Mutating an antibody Fv against Pseudomonas RsfS

The site on the ribosomal silencing factor RsfS posed a mixed chemical problem: a binder had to cover aromatic and aliphatic side chains on strands and helices while accommodating the charged residues beside them. All structures and binding outcomes described here were computed, not measured.

Target sequence: MFMSKQKLSSEEIVDLAIAALEDVKGTDILKMDVRDKTSIADYMLICTGSSNRQLNALVENVREKVKAAGVQPLSEEGKGDSDWVLLDLGDVVVHVMTAASRQFYDLERLWQGAEQSRAASAAHHTPGHE

Starting Fv, numbered sequentially along each chain: VH: QVQLVQSGAEVKKPGASVKVSCKASGYVVKLEGLHWVRQAPGQGLEWMGWIIPVISFANYAQKVQGRVTMTADTSTSTAYMDLRSLRSDDTAVYYCARQQRRIGMHVWGQGTTVTVSS VL: DIVMTQTPLSLSVTPGQPASISCKSSQSLLDSNPYIELYWYLQKPGQPPQLLIYEVSNRASGVPDRFSGSGSGTDFTLKISRVEAEDVGIYYCMQAYRSDQTFGQGTKVEIK

Co-folded model of the target and the binder:
């Protein structure tokens, strides 16, 4: 790497990851702003896949696209025979899940519940994304 | 094979706090949640909440919301349940249990007896 | 909170005879996803609970095929086709609809 690296913003990483998920026909893609809920990331993405094979393909395509853009993935959990795979990109954490797993864990409601409460107390502030 | 070993019995007065630990040995799947479930003497099971340490998130049962904090220390593979403002009806055996994906709470700790009495 | 109501609360069974336990939820556990988050646990005397059935009807690993679960919506049933001495304990249904979890009151199964 002899050229200077351009650090992508967390928003740019999210957009790239979304496009990569769409390329592999991921469905029900949800972006959650978690900056005020945890210190481990700015955003969490949740995407539905139809099978373990598609979950792995979704994660692999995100991994390849972000690496090509100069973002090194930090870790991956659940790869293999799983219905939930997590890819940690630092500022962005990507979850690919089967529909059944997504309903069971309901991460979006849990984070939305906390976000709804925080949004009520911060009604005079502009949220991160529009 | 994961095993869960909990801290020893506690005797507390009303108004105090208790912190129960749950140490995992063996391989731990980081995406699987850890639950806390209690059982008052002669009573049924009561779910208190769960955490997913890898995403730093917790969901608490409404009945204990505001009095409970669940945490994990990944460096020691130990989870903690801190229950504050104890009342006599918090007297119970407290279990930790590991979620196996969507299959359920398949590995349980041995239980920790917490007694709250004047 | 979704309330889970078990009947009967106590059951005395002659060995080799069937047993049936009902579990009723205060609201439907159906969602757009066909999987229903309804579980059965057994707590044998002096032991922590153990998982028997997940998602209404699937037996957990190592659970004998004499255990079966059924139901949908608000009404669920655990059946033991032939009760054995090792089946003694307290049986709990549990819902995990949208990750919130609630146990039933428990059904104590004893041998006559």
């Amino acid at each position: 790497m002899f050229m200077s690296k351009q650090k992508l913003s967390s928003e740019e990483i999210v957009d790239l990851a979304i496009a990569a998920l769409e390329d592999v026909k991921g469905t029900d893609i949800l972006k959650m702003d978690v900056r005020d809920k945890t210190s481990i990331a700015d955003y969490m993405l949740i995407c539905t896949g139809s099978s373990n094979r598609q979950l792995n393909a979704l994660v692999e395509n995100v991994r390849e696209k972000v690496k090509a853009a100069g973002v090194q993935p930090l870790s991956e959990e659940g790869k293999g025979d799983s219905d939930w795979v997590l890819l940690d990109l630092g500022d962005v954490v990507v979850h690919v899940m089967t529909a059944a797993s997504r309903q069971f864990y309901d991460l979006e409601r849990l984070w939305q519940g906390a976000e709804q409460s925080r949004a009520a107390s911060a009604a005079h502030h502009t949220p991160g994304h529009e | 094979q994961v095993q869960l070993v909990q801290s020893g019995a506690e005797v507390k007065k009303p108004g105090a706090s208790v912190k129960v630990s749950c140490k995992a040995s063996g391989y731990v799947v980081k995406l699987e949640g850890l639950h806390w479930v209690r059982q008052a003497p002669g009573q049924g099971l009561e779910w208190m909440g769960w955490i997913i340490p890898v995403i730093s998130f917790a969901n608490y049962a409404q009945k204990v919301q505001g009095r409970v904090t669940m945490t994990a220390d990944t460096s020691t593979s130990t989870a903690y349940m801190d229950l504050r403002s104890l009342r006599s009806d918090d007297t119970a055996v407290y279990y930790c249990a590991r979620q196996q994906r969507r299959i359920g709470m398949h590995v349980w700790g041995q239980g920790t007896t917490v007694t709250v009495s004047s | 909170d979704i309330v889970m109501t078990q009947t009967p609360l106590s059951l005395s069974v002659t060995p080799g005879q069937p047993a049936s336990i009902s579990c009723k939820s205060s609201q439907s556990l159906l969602d757009s996803n066909p999987y229903i988050e309804l579980y059965w646990y057994l707590q044998k005397p002096g032991q922590p609970p153990q998982l028997l059935i997940y998602e209404v009807s699937n037996r957990a690993s190592g659970v004998p095929d004499r255990f079966s679960g059924s139901g949908s919506g608000t009404d669920f049933t655990l059946k033991i086709s032939r009760v054995e001495a090792e089946d003694v304990g307290i049986y709990y249904c549990m819902q995990a609809y949208r990750s919130d979890q609630t146990f039933g009151q428990g059904t104590k199964v004893e041998i006559k």

1. Heavy-chain p.Leu31Ile and p.Ile52Tyr, with light-chain p.Tyr39Asp, made predicted binding far weaker. Leu31 in CDR-H1 had rested against target Glu77, Trp84 and Leu86, Ile52 in CDR-H2 against target Trp84 and Tyr105, and Tyr39 had grazed target Phe104. No reliable pose emerged, so crowding around Trp84 was only a possible cause.

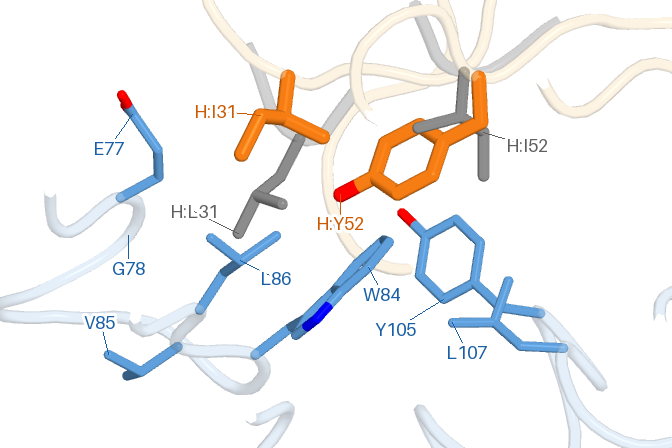
Heavy-chain p.Leu31Ile and p.Ile52Tyr near target Trp84 and Tyr105, with old side chains gray, new ones orange and target residues blue. The close-ups each come from a single predicted structure, whose polar contacts are dashed; the text follows the consensus of the predictions, so the two can differ.

2. Heavy-chain p.Phe57Trp with light-chain p.Glu37Lys, p.Tyr39Phe and p.Asp100Gln was expected to reduce affinity greatly. Phe57 had contacted target Leu110, Glu37 had met target Phe104, and Asp100 had paired with target Arg109. Neutral glutamine cannot form that salt bridge, but the variant could not be placed reliably. The starting design stayed.

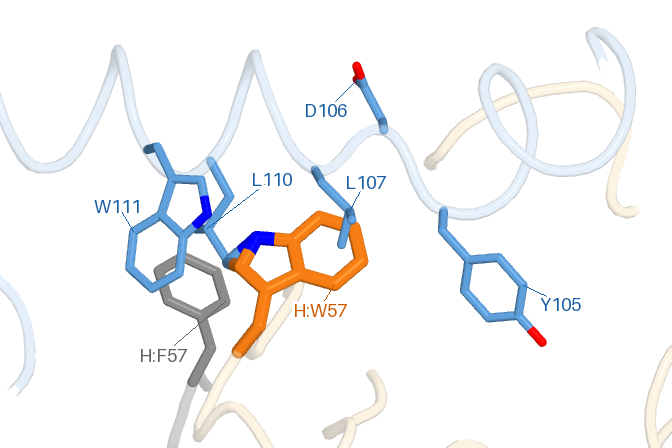
Heavy-chain p.Phe57Trp near target Leu107, Leu110 and Trp111.

3. Heavy-chain p.Val29Asn, in CDR-H1, was expected to help and gave the best design so far. Neither valine nor asparagine touched the target consistently, so contacts did not explain the gain.

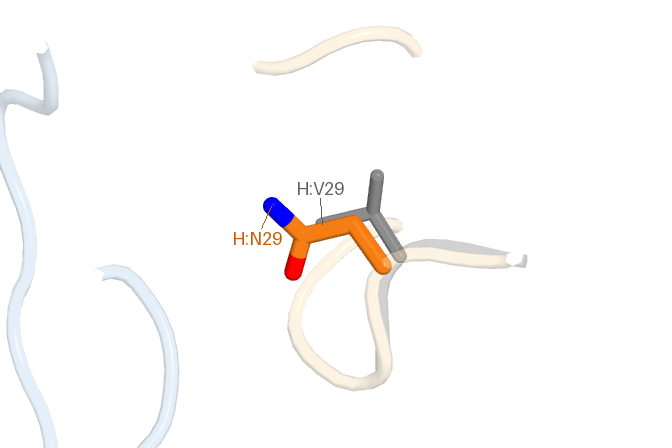
Heavy-chain p.Val29Asn, with no target residue close enough to draw.

4. With heavy-chain p.Arg101Tyr and light-chain p.Arg98His and p.Ser99Asp, the Fv was predicted to bind far more weakly. Tyr101 in CDR-H3 gained contacts with target Phe104 and Asp83, but the pose moved. In CDR-L3, position 98 lost its salt bridge to target Asp106, and position 99 traded its backbone hydrogen bond with target Phe104 for a salt bridge to target Arg118. Those losses may have outweighed the new packing.

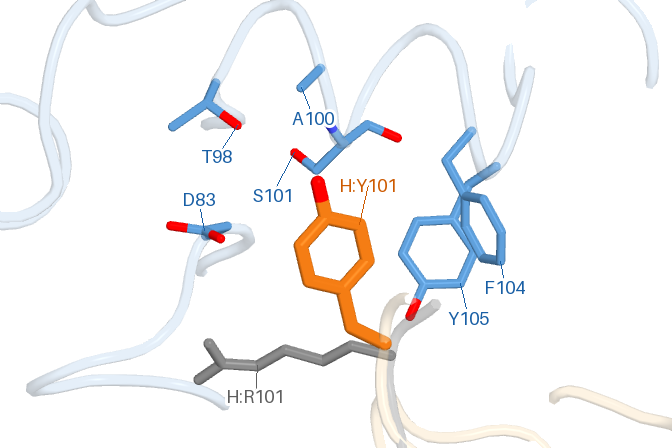
Heavy-chain p.Arg101Tyr near target Asp83, Phe104 and Tyr105.

5. Heavy-chain p.Leu31Arg and p.Asn59Ile, with light-chain p.Asn33Met and p.Arg98Lys, were expected to hurt badly. Arginine put a charge where leucine had covered target Trp84 and Leu86, and methionine removed the amide at a position that had hydrogen-bonded to target Gln103. Without a dependable pose, neither could be blamed.

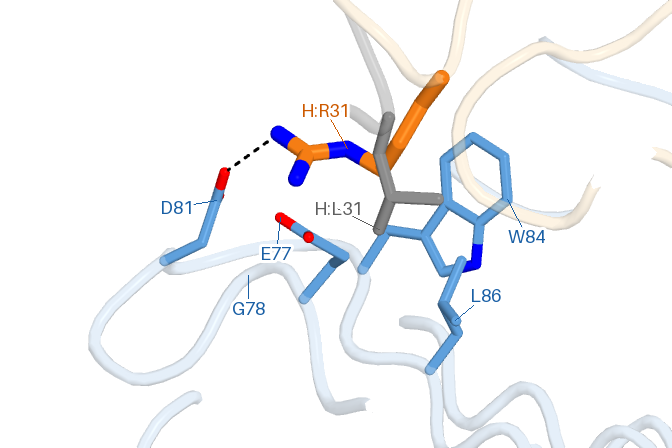
Heavy-chain p.Leu31Arg near target Glu77, Trp84 and Leu86.

6. After heavy-chain p.Leu31Phe and p.Ile52Phe and light-chain p.Ser99Gly, predicted binding was much weaker. Both heavy-chain positions had bordered target Trp84, where rings may have been too bulky, although the variant's placement was uncertain.

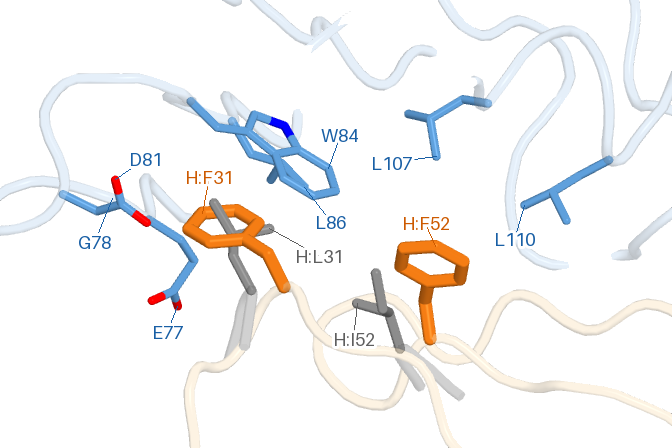
Heavy-chain p.Leu31Phe and p.Ile52Phe near target Trp84 and Leu86.

7. Heavy-chain p.Lys30Arg and p.Ile55Leu, plus light-chain p.Ser32Thr and p.Arg98Trp, were expected to reduce affinity sharply. Arg30 kept the salt bridge to target Glu77, but Leu55 lost target His95 and Leu107, and Trp98 could not pair with the charge of target Asp106. The Fv shifted, and light-chain Ser99 and Asp100 lost their bonds to target Phe104 and Arg109.

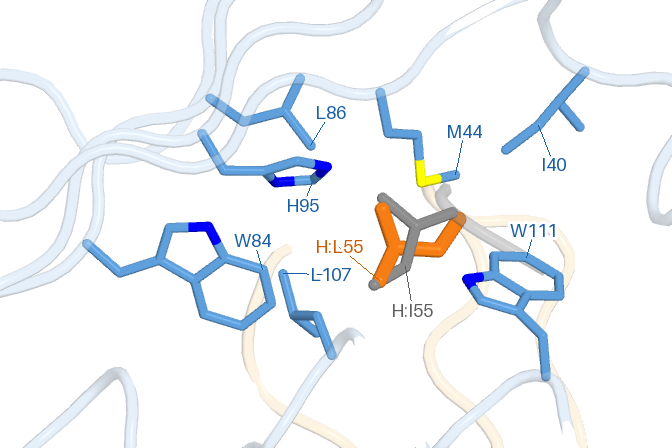
Heavy-chain p.Ile55Leu near target Trp84, His95 and Leu107.

8. Carrying heavy-chain p.Val54Lys and p.Phe57Leu and light-chain p.Ser32Leu, the Fv was predicted to bind more tightly and became the best design so far. In CDR-H2, Val54 had only brushed target Ile40, whereas the longer lysine lay along target Glu77 and Leu86, hydrogen-bonded to Ser75 and paired with Asp88. Leu57 kept target Leu110 and exchanged Leu107 for Trp111, while Leu32 remained peripheral. The lysine plausibly offset the lost salt bridge between heavy-chain Lys30 and target Glu77, but it was not tested alone.

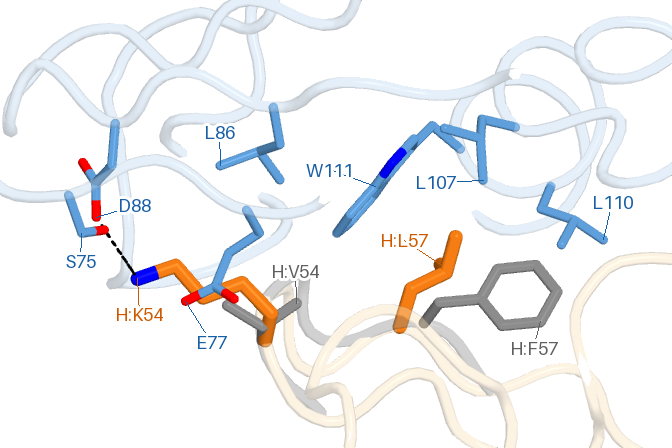
Heavy-chain p.Val54Lys and p.Phe57Leu near target Ser75, Asp88, Leu110 and Trp111.

9. Heavy-chain p.Arg101Ala and p.Arg102Tyr, with light-chain p.Leu32Trp and p.Glu37Phe, left predicted binding about the same and were not kept. Tyr102 still touched target Ala100 and Phe104 but gave up the salt bridge to target Asp83, and heavy-chain Lys54 lost its own to target Asp88. New packing, including Ala101 on target Asp83 and Phe37 on target Gln103, may have compensated.

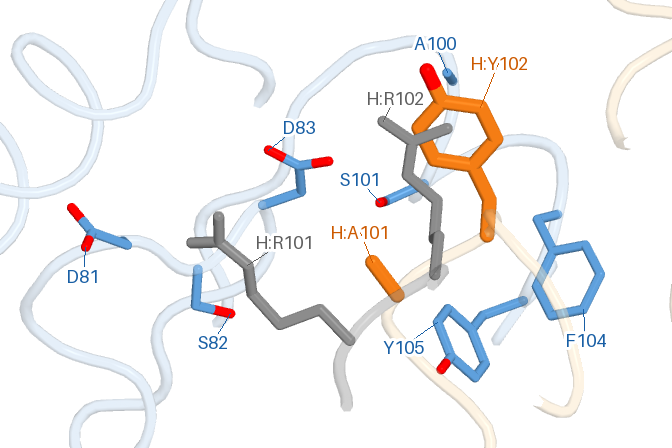
Heavy-chain p.Arg101Ala and p.Arg102Tyr near target Asp83, Ala100 and Phe104.

10. Heavy-chain p.Ile55Arg alone made predicted binding far weaker. This CDR-H2 isoleucine had nestled against target Ile40, Met44 and His95. Arginine yielded no trustworthy pose, suggesting that this largely nonpolar patch could not accommodate a long, charged side chain.

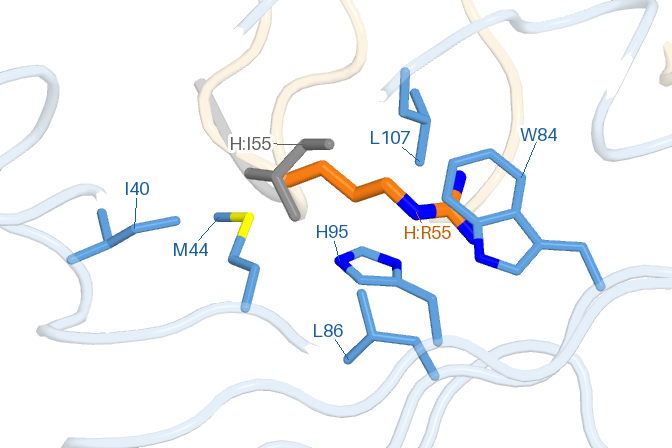
Heavy-chain p.Ile55Arg near target Ile40, Met44 and His95.

11. Heavy-chain p.Gly33Ala, p.Ala58Pro and p.Arg101Ile, with light-chain p.Asn33Glu, were expected to enhance affinity and were carried forward. Ile101 replaced a hydrogen bond to the backbone of target Asp81 with nonpolar packing on target Trp84. Glu33 in CDR-L1 met target Ala99 and made a backbone hydrogen bond to target Gln103, while heavy-chain Lys30 regained its salt bridge. Ala33 and Pro58 made no lasting contact but may have stiffened their loops. Individual contributions remained unresolved.

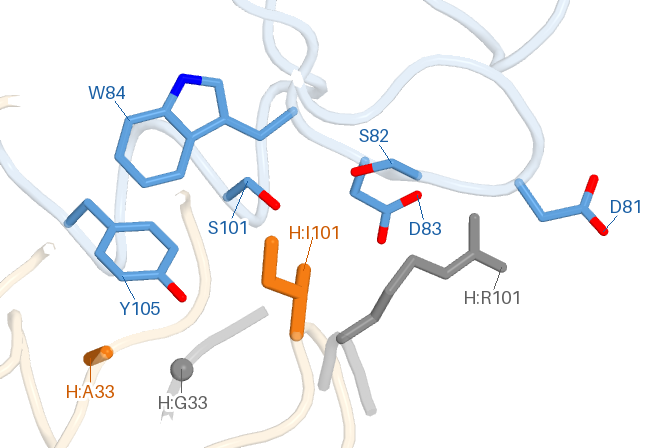
Heavy-chain p.Arg101Ile and p.Gly33Ala near target Asp81, Trp84 and Tyr105.

12. Heavy-chain p.Leu31Ile with light-chain p.Asp31Asn and p.Ser99Tyr was expected to hurt. Ile31 kept leucine's partners, and Asn31 added a hydrogen bond to target Gln103. Tyr99, however, leaned on target Arg109 without serine's hydrogen bonds to that residue and target Phe104. That loss plausibly contributed, as did the broken salt bridge at heavy-chain Lys30.

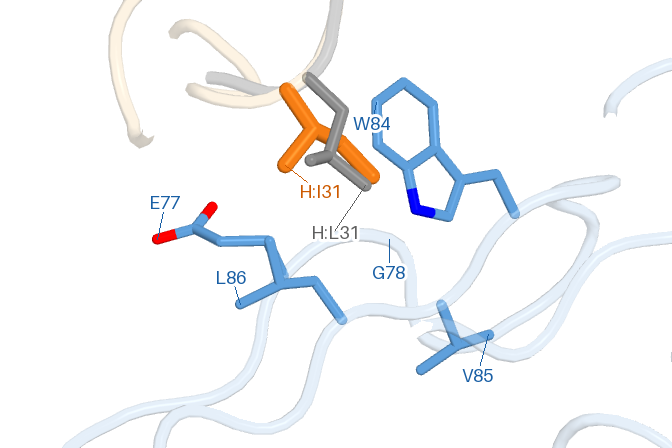
Heavy-chain p.Leu31Ile near target Glu77, Trp84 and Leu86.

13. With light-chain p.Arg98Asn, the Fv was predicted to bind more weakly. The backbone hydrogen bond from this position to target Arg109 faded to a glancing contact, and heavy-chain Arg102 lost its salt bridge to target Asp83. Arginine may have helped position the surrounding loops.

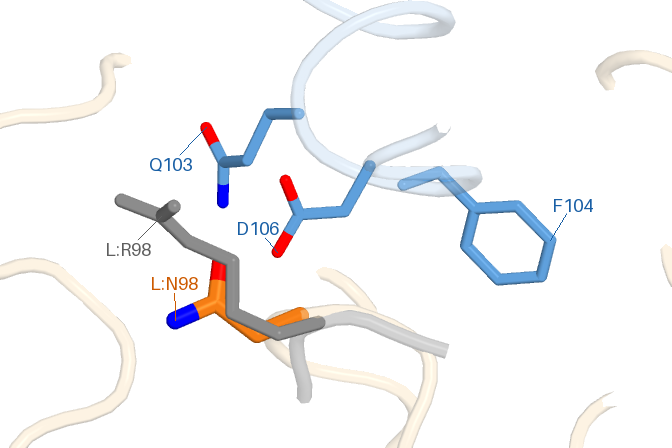
Light-chain p.Arg98Asn near target Gln103, Phe104 and Asp106.

14. Light-chain p.Ser99Gly left predicted binding essentially unchanged and was not adopted. Glycine lost the hydrogen bond to target Arg109 but preserved the one between its backbone and that of target Phe104. The backbone therefore seemed to matter more than the hydroxyl, which also cast suspicion on the phenylalanines of round 6.

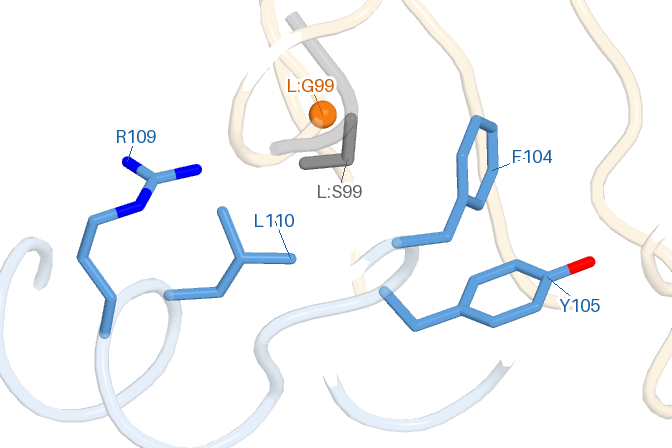
Light-chain p.Ser99Gly near target Phe104 and Arg109.

15. Heavy-chain p.Gln99Phe, in CDR-H3, was expected to reduce affinity greatly. Both side chains touched target Phe104, but heavy-chain Ile101 moved from target Trp84 to Phe104. Heavy-chain Arg102 and light-chain Glu33 also lost packing against target Asp83 and Gln103, respectively. The rigid ring probably displaced its neighbors.

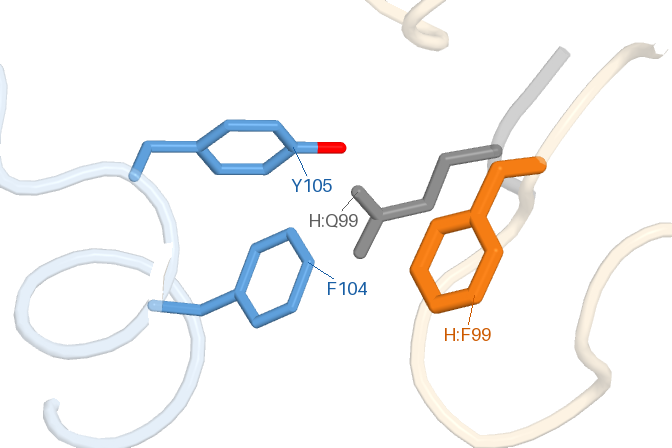
Heavy-chain p.Gln99Phe near target Phe104 and Tyr105.

The best design overall combined the mutations of rounds 3, 8 and 11. It was predicted to bind far more tightly than the start, with a confidently modelled interface.

Final sequence: VH: QVQLVQSGAEVKKPGASVKVSCKASGYVNKLEALHWVRQAPGQGLEWMGWIIPKISLPNYAQKVQGRVTMTADTSTSTAYMDLRSLRSDDTAVYYCARQQIRIGMHVWGQGTTVTVSS VL: DIVMTQTPLSLSVTPGQPASISCKSSQSLLDLEPYIELYWYLQKPGQPPQLLIYEVSNRASGVPDRFSGSGSGTDFTLKISRVEAEDVGIYYCMQAYRSDQTFGQGTKVEIK

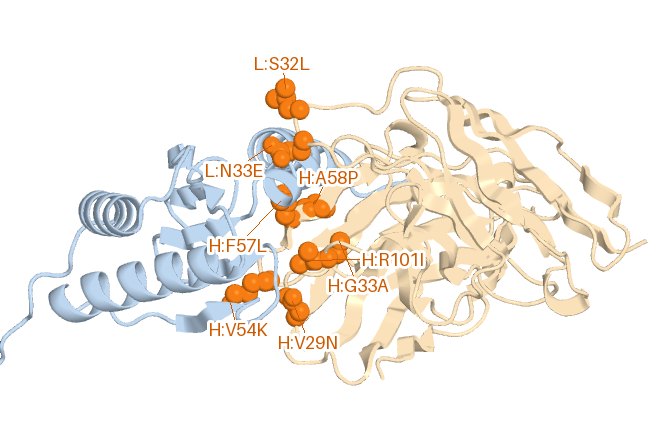
The final complex, with the target pale blue, the binder pale orange and side chains that differ from the start as orange spheres.

The predictions favored aliphatic side chains on the target's nonpolar surface: heavy-chain Leu31, Ile52 and Ile101 around target Trp84, heavy-chain Ile55 against target Met44 and His95, and heavy-chain Leu57 on target Leu110 and Trp111. Around these they favored complementary charges, with heavy-chain Lys30, Lys54 and Arg102 facing target Glu77, Asp88 and Asp83, and light-chain Asp100 facing target Arg109. In the light chain they also preferred Arg98 and a small residue at 99 that kept the backbone bond to target Phe104. The clearest things to avoid were arginine at heavy-chain 55 and phenylalanine at heavy-chain 99. Aromatic residues at heavy-chain 31 and 52 also fared poorly, though they were tried only alongside other mutations.